# Shaping a nanobody against a PemK/MazF family toxin

A phenylalanine sits in a loop near the start of the target chain, an aromatic ring with an aspartate and an arginine close by in sequence. It belongs to a type II toxin-antitoxin system PemK/MazF family toxin from the Mycobacterium avium complex, and the binder was a 124-residue nanobody. All structures and binding outcomes here were computed rather than measured.

Target sequence, possibly one domain of the protein: MNRAMQSNVYRVDFGRGPTPWVVLSNDSRNRNLDTVLAARITTTTTNARPPTVVPLNAADPVSGYVLVDDIVQLYHDELTEPFGSLSLPTMREISAALRIALP

Starting nanobody: QVQLVESGGGLVQAGGSLTLSCVASGRISNINAMGWFRQAPGKEREFVAAIGRTSDSTNYADSVKGRFTISRDDAKNTVYLQMNSLKPEETAVYYCAATLRLLSWLDPGYYQYWGQGTQVTVSS

Folding the sequences together gives this model.
């Protein structure tokens, strides 16, 4: 059984087609609980970008934006289509955005 | 996966009352909130009400506060929307939705699971 890991990107299908999500929760939680916390990755762009929206860059496996405040709890077996991992610079920006979303 | 089934829609006269029900089934333990949205012809889907994991965790659109009440029955995995003093402009398809999101439940884009909708028609 694959256990989802922090920074990994998965495509998840809730019944309306697959959408990309990145695992945010730390690996101690990921190893010990049935669920992980994940945030949505979207291709939607706006001219106004709040601090909780983190842009992806060329080092990341997908393009778009992480919606850091769009956090869900997912079971490990719902994360069936792995699609790479976010880069370290992107994960540092996500950590900063989390402090804003979850003070 | 989660399935949501609405019931209770129909035709009602203005000033009347109606109760909608939404039964959730499947892998529901990670649902953090369930809500109701509505969509009138030619308009965007709009938030009506949401309820979190406890009965005290409720949010209402300003236009329905004091007239609509959202509630839950944990034993039946069912969420209810009691609609009182209905107005003709509340004619719409009402959708039950469920979100896995831990924060803010007002935006339809934050909900992962949706029912098929139930028509509510308020005649003048």
């Amino acid at each position: 059984m694959n256990r989802a890991m922090q920074s990994n990107v998965y495509r998840v299908d809730f019944g309306r087609g697959p959408t990309p999500w990145v695992v945010l929760s730390n690996d101690s939680r990921n190893r010990n609980l049935d669920t992980v916390l994940a945030a949505r990755i979207t291709t939607t762009t706006t001219n106004a970008r709040p601090p909780t929206v983190v842009p992806l860059n060329a080092a990341d496996p997908v393009s778009g934006y992480v919606l850091v405040d769009d956090i869900v709890q997912l079971y490990h077996d719902e994360l069936t289509e792995p699609f790479g991992s976010l880069s370290l610079p992107t994960m540092r920006e996500i950590s900063a955005a989390l402090r804003i979303a979850l003070p | 996966q989660v399935q949501l089934v609405e019931s209770g829609g129909g035709l009602v006269q203005a000033g009347g009352s109606l109760t909608l029900s939404c039964v959730a089934s499947g892998r529901i333990s990670n649902i953090n909130a369930m809500g109701w949205f509505r969509q009138a012809p030619g308009k965007e889907r709009e938030f009506v009400a949401a309820i979190g994991r406890t009965s005290d965790s409720t949010n209402y659109a300003d236009s329905v506060k004091g007239r609509f009440t959202i509630s839950r029955d944990d034993a039946k995995n069912t969420v209810y929307l009691q609609m009182n003093s209905l107005k003709p402009e509340e004619t719409a398809v009402y959708y039950c939705a469920a979100t896995l999101r831990l924060l803010s439940w007002l935006d339809p884009g934050y909900y992962q699971y949706w029912g098929q909708g139930t028509q509510v028609t308020v005649s003048s």

Residues are numbered sequentially along each chain, without an antibody numbering scheme. Every mutation was made in the binder, and each variant was compared with its parent, the best design up to that point. The starting nanobody had no reliable modelled pose on the target.

## The CDR3 loop

The binder bearing L102->I + Y113->V was predicted to engage the target less tightly than the parent. Both CDR3 mutations introduced side chains that branch next to the backbone, and the second removed an aromatic ring. Neither design had a dependable pose, so contacts could not explain the drop.

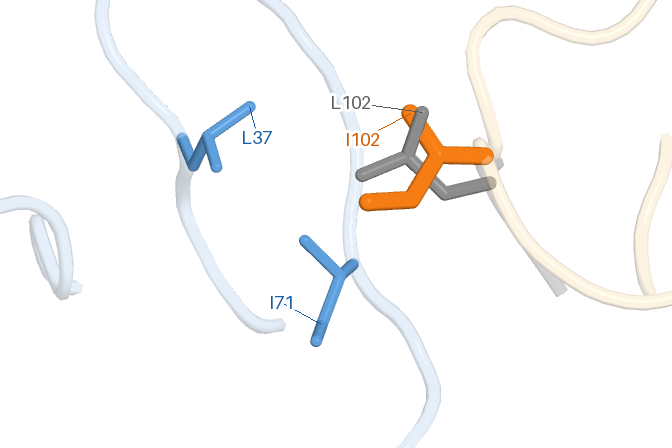
The binder's L102->I is shown near target L37 and I71, with the old side chain in gray, the new one in orange and target residues in blue. Throughout, dashed lines are the polar contacts of just the one model drawn; some don't hold up in repeat predictions, and the text doesn't count them.

Next came Y110->V + Q112->F, which tended to worsen predicted binding. This pair took a ring from one CDR3 position and put a ring in place of an amide at another. The binder's placement remained uncertain, and neither mutation could be singled out.

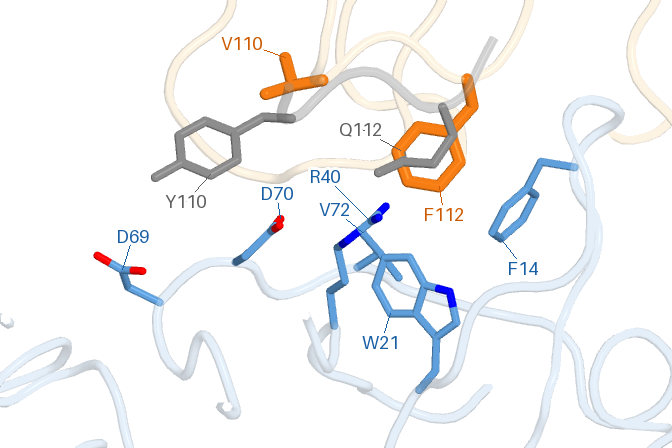
The binder's Y110->V + Q112->F is shown with target F14, W21, R40, D69, D70 and V72.

Against the target, L103->I + G109->P made for an essentially unchanged binder in the predictions. Isoleucine preserved hydrophobic character, while proline restricted a flexible part of the CDR3 backbone. No clear pose emerged, and the parent was retained.

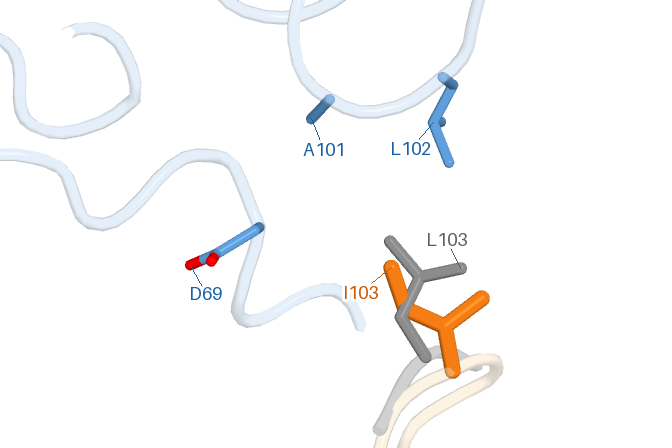
The binder's L103->I is shown with target D69, A101 and L102.

With L102->F + G109->L swapped in, the binder was expected to bind much like the parent. Both mutations added hydrophobic bulk to CDR3, but the model still found no convincing placement. The pair was not kept.

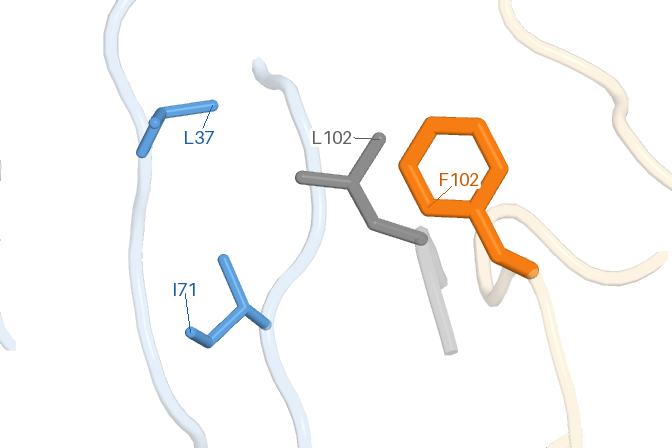
The binder's L102->F is shown with target L37 and I71.

Introducing N30->T + G109->R left predicted binding about the same. The first mutation exchanged a CDR1 amide for a hydroxyl, and the second added a positive charge to CDR3. With the pose unresolved, this said little about what either position would prefer in a settled interface, and the parent stayed.

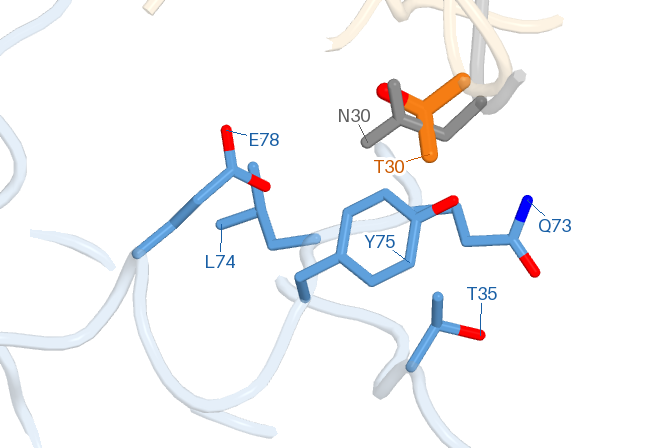
The binder's N30->T is shown with target Q73, L74, Y75 and E78.

The binder bearing L102->I + Y110->N was modelled as engaging the target less tightly than the parent, again without a trustworthy pose. Isoleucine at binder position 102 and loss of the tyrosine at 110 had each now appeared in two weaker variants. Either might have been unfavorable, but neither had been tested alone.

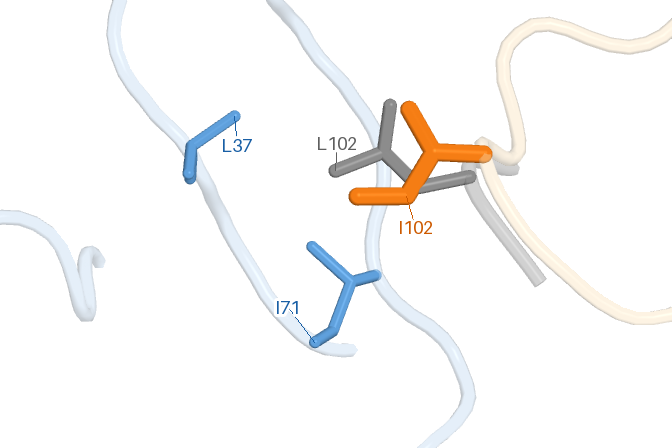
The binder's L102->I is shown beside target L37 and I71.

## CDR3 and the target's D69 to V72 stretch

Then came R101->N + D107->E, which improved predicted binding. A credible pose appeared, in which the binder's N101 hydrogen-bonded to target D70 and to the backbone of target D69. Its E107, also in CDR3, made no consistent contact.

Arginine might seem the natural partner for two aspartates, but a short amide can donate hydrogen bonds at close range with less flexibility to give up. That was a plausible reason for the gain, although E107 could have helped indirectly. Both mutations were carried forward in the new parent.

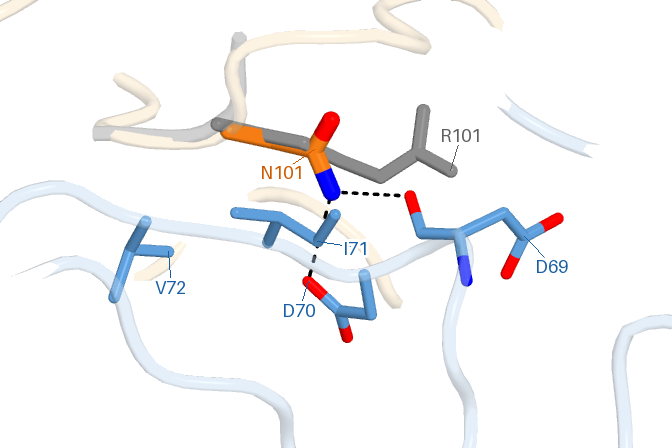
The binder's R101->N is shown with target D69, D70, I71 and V72.

Against the target, L102->N + Q112->M made for a far worse binder in the predictions. In the parent, binder L102 lay against target I71 and shared a backbone-to-backbone hydrogen bond with it, while binder Q112 rested on target F14. The variant had no reliable pose. Asparagine could in principle keep the backbone bond, but would be a poor match for the hydrocarbon side chain of I71. Methionine's share of the loss was unknown.

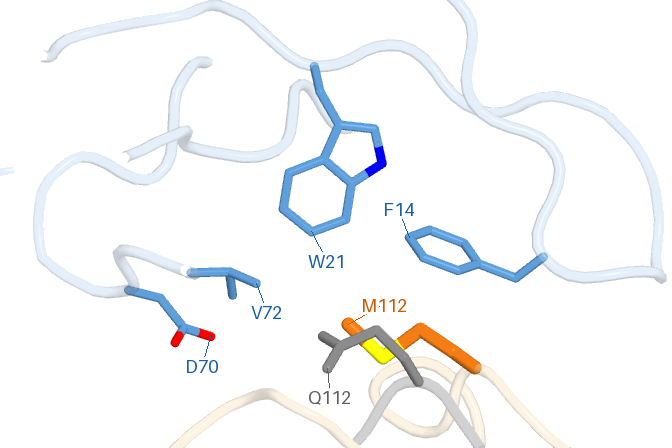
The binder's Q112->M is shown with target F14, W21, D70 and V72.

With L103->R + G109->L swapped in, the design ended up a weaker predicted binder. The parent's L103 had packed against target D69 and the target's own L102, while its G109 only grazed target R40 and D70. The pose became uncertain. Arginine may have suited the partly hydrophobic patch poorly despite the nearby aspartate, or leucine may have crowded the space beside the glycine. G109->L had been tolerated earlier, but in a parent with no defined interface to disturb.

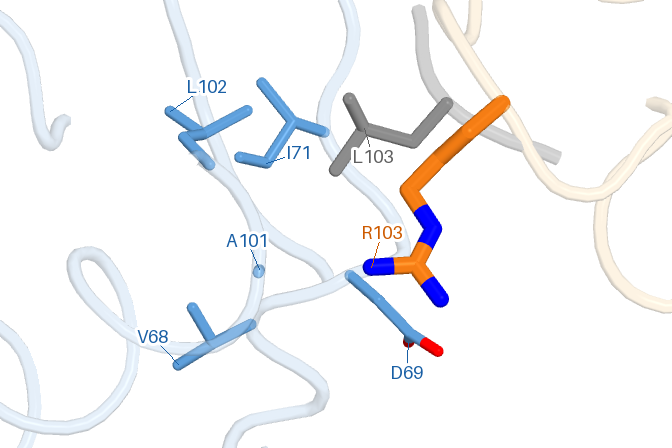
The binder's L103->R is shown near target D69, I71, A101 and L102, with the variant laid onto the parent's pose.

Introducing L100->D + L102->Q sharply lowered predicted binding. Binder L100 had sat against target F14 and V72, and binder L102 against target I71. With these CDR3 leucines replaced, the model could no longer place the nanobody with confidence. Burying a carboxylate or an amide against hydrocarbon means shedding water for little return, which probably contributed to the loss.

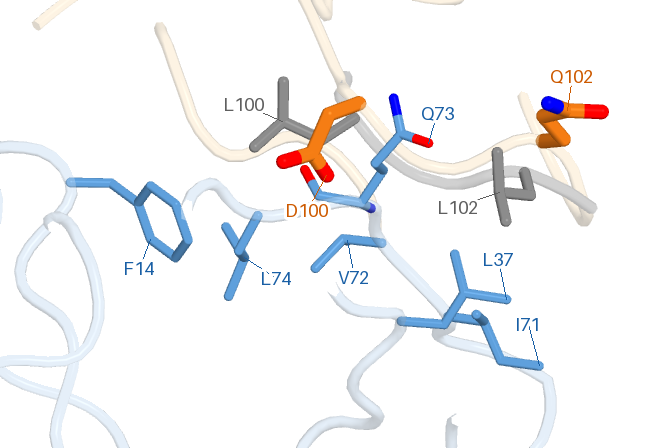
The binder's L100->D + L102->Q is shown near target F14, I71, V72 and L74, with the variant laid onto the parent's pose.

## The surrounding loops, target Y75 and target F14

The binder bearing G52->K + S104->G was predicted to engage the target more tightly than the parent. Neither position, the first in CDR2 and the second in CDR3, touched the target consistently before or after. Elsewhere, binder N30 gained a hydrogen bond to target Q73, and binder Y110 lost its packing on target D70. A shift in loop shape was possible, but the contacts did not really explain the gain. This variant became the parent.

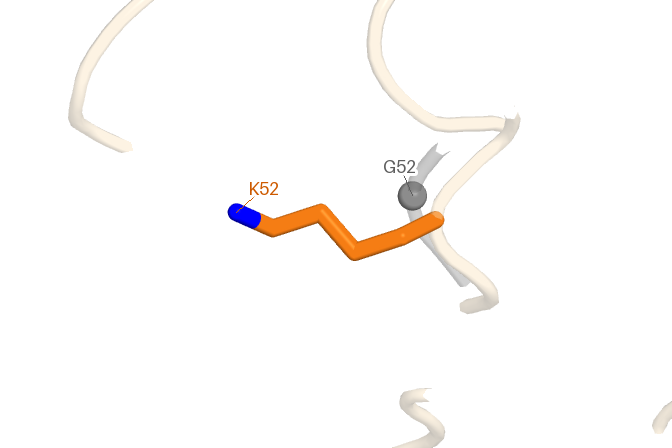
The binder's G52->K is shown, with no target residue close enough to be drawn.

The next pair, R27->I + L100->M, tended to worsen predicted binding. In CDR1, binder R27 had packed on target Y75 and formed a salt bridge with target D77, and isoleucine kept only the packing. Binder M100 retained leucine's contacts with target F14 and V72 and also reached target L74. The hydrogen bond from binder N30 to target Q73 disappeared. The lost polar interactions seemed to outweigh any benefit from methionine's longer reach.

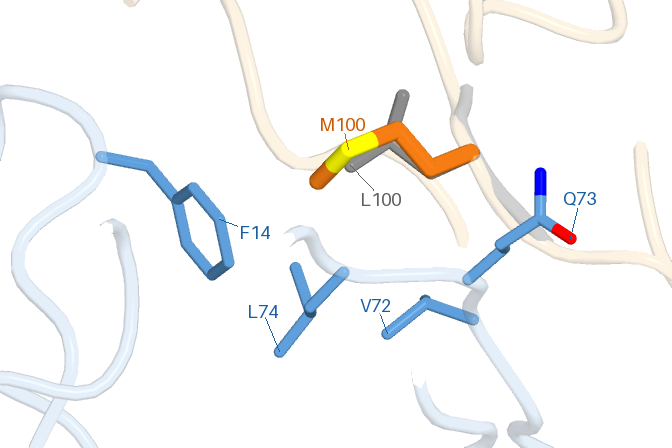
The binder's L100->M is shown with target F14, V72, Q73 and L74.

Against the target, S29->V + Q112->I made for a far worse binder in the predictions. Binder S29 in CDR1 had hydrogen-bonded to target Y75, whereas valine, lacking a hydroxyl, merely brushed it. Binder I112 kept glutamine's contact with target F14 and added target W21.

Other contacts appeared too: binder L103 packed on target I71, binder Y110 packed on target D70, and the backbone of binder G109 hydrogen-bonded to target R40. Added contacts thus did not guarantee a better prediction. The missing serine bond was one suspect, but glutamine 112 had now been replaced in three weaker variants, so neither mutation could take the blame alone.

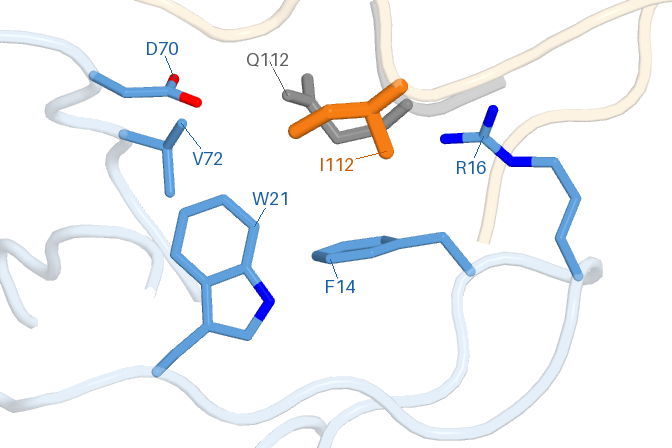
The binder's Q112->I is shown with target F14, R16, W21, D70 and V72.

With R27->N + Y110->F swapped in, the design ended up a weaker predicted binder. The short, neutral N27 lost the salt bridge to target D77 and scarcely reached target Y75. Binder F110 packed on target D70, where tyrosine had only skimmed target D69 and D70. Binder N30 again lost its hydrogen bond to target Q73. Both replacements of R27 had thus come with the same polar losses, suggesting that arginine's length and charge helped to position CDR1.

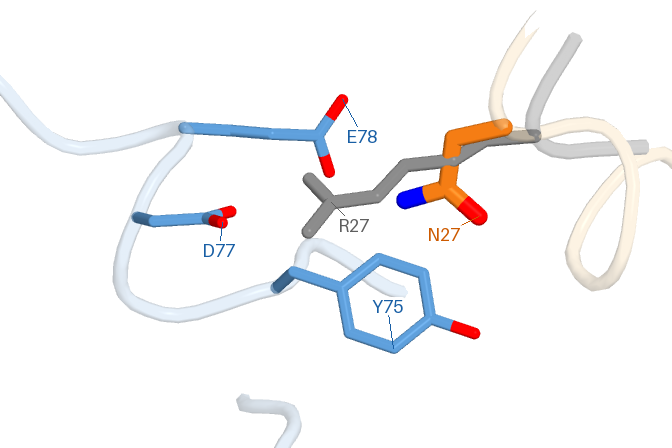
The binder's R27->N is shown with target Y75, D77 and E78.

Introducing L100->P + Y113->N greatly lowered predicted binding. Both original binder residues had packed on target F14, with L100 also touching target V72, and the variant had no dependable pose. Proline shortens the side chain's reach and constrains the backbone, while asparagine cannot supply a ring's broad face. Together they probably stripped away much of the cover over F14.

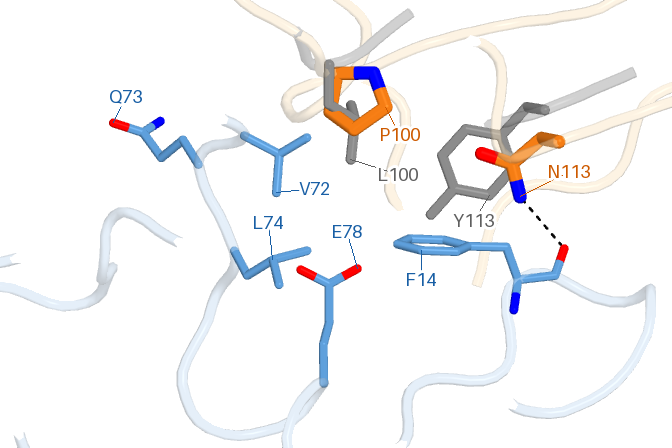
The binder's L100->P + Y113->N is shown with target F14, V72, Q73 and L74.

## CDR3 beside target D69

The binder bearing W105->I + Y111->F was predicted to engage the target far more tightly than the parent. Binder W105 had made no lasting contact, whereas I105 packed against target D69. Binder position 111 had no consistent target contact with either ring.

Nearby, the hydrogen bond from binder N101 to the backbone of target D69 reappeared, binder L102 gained packing on target V72, and binder L103 gained packing on target I71. Packing was lost between binder N30 and target Y75, and between binder N101 and target D70. The smaller isoleucine may have let CDR3 settle more closely, though removing the hydroxyl at 111 could also have reshaped the loop. Both mutations were kept.

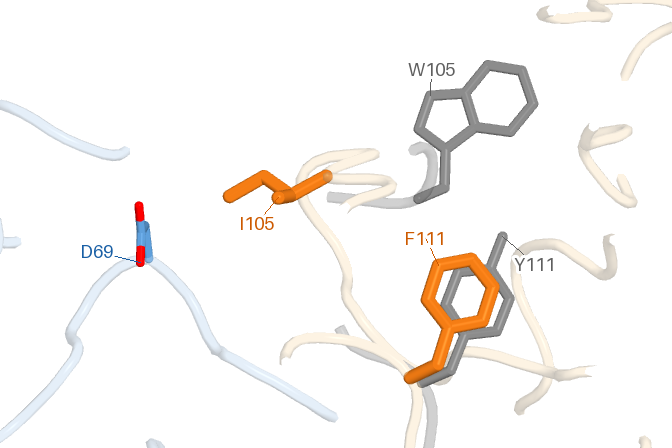
The binder's W105->I + Y111->F is shown with target D69.

## The assembled interface

That last variant was the best overall, with a confidently modelled interface and far better predicted binding than the start. It carried G52->K + R101->N + S104->G + W105->I + D107->E + Y111->F.

Final nanobody: QVQLVESGGGLVQAGGSLTLSCVASGRISNINAMGWFRQAPGKEREFVAAIKRTSDSTNYADSVKGRFTISRDDAKNTVYLQMNSLKPEETAVYYCAATLNLLGILEPGYFQYWGQGTQVTVSS

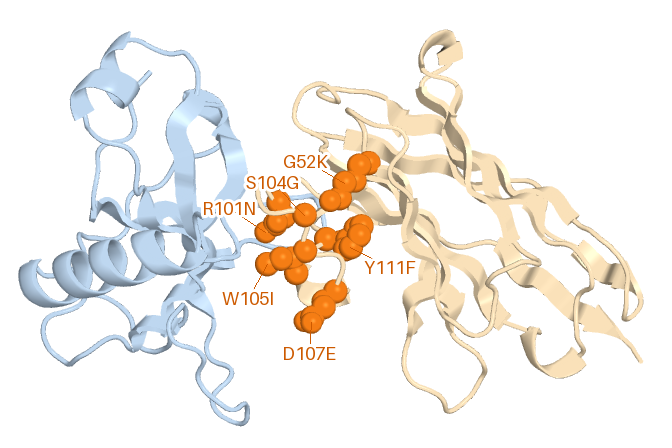
The whole final complex is shown with the target in pale blue, the binder in pale orange and the side chains that differ from the start as orange spheres.

## What this target wants from a binder

The predictions favored a hydrophobic center over target F14, I71 and V72. Binder leucines at 100, 102 and 103 supplied it, with L102 also bonding backbone to backbone with I71, while binder Q112 and Y113 helped to cover F14.

At target D69 and D70, they favored a short hydrogen-bonding amide at binder 101 and a compact aliphatic side chain at 105. In the final model, binder Y110 packed on both aspartates and hydrogen-bonded to D69, and the backbone of binder G109 bonded to target R40.

For CDR1, they favored a long positive side chain at 27 for target Y75 and D77, a small hydroxyl at 29 for target Y75, and an amide at 30 for target Q73. The framework contributed as well, with binder Q1 bonding to the backbone of target D13 and binder W114 packing on target R16. Binder R45 lay near that same arginine, a possible repulsion that was never tested.

The predictions argued against polar or charged replacements for the central leucines, proline at 100, removal of the ring at 113, and trading CDR1's polar bonds for extra packing. Because the mutations always came in pairs, each of these preferences remained an inference.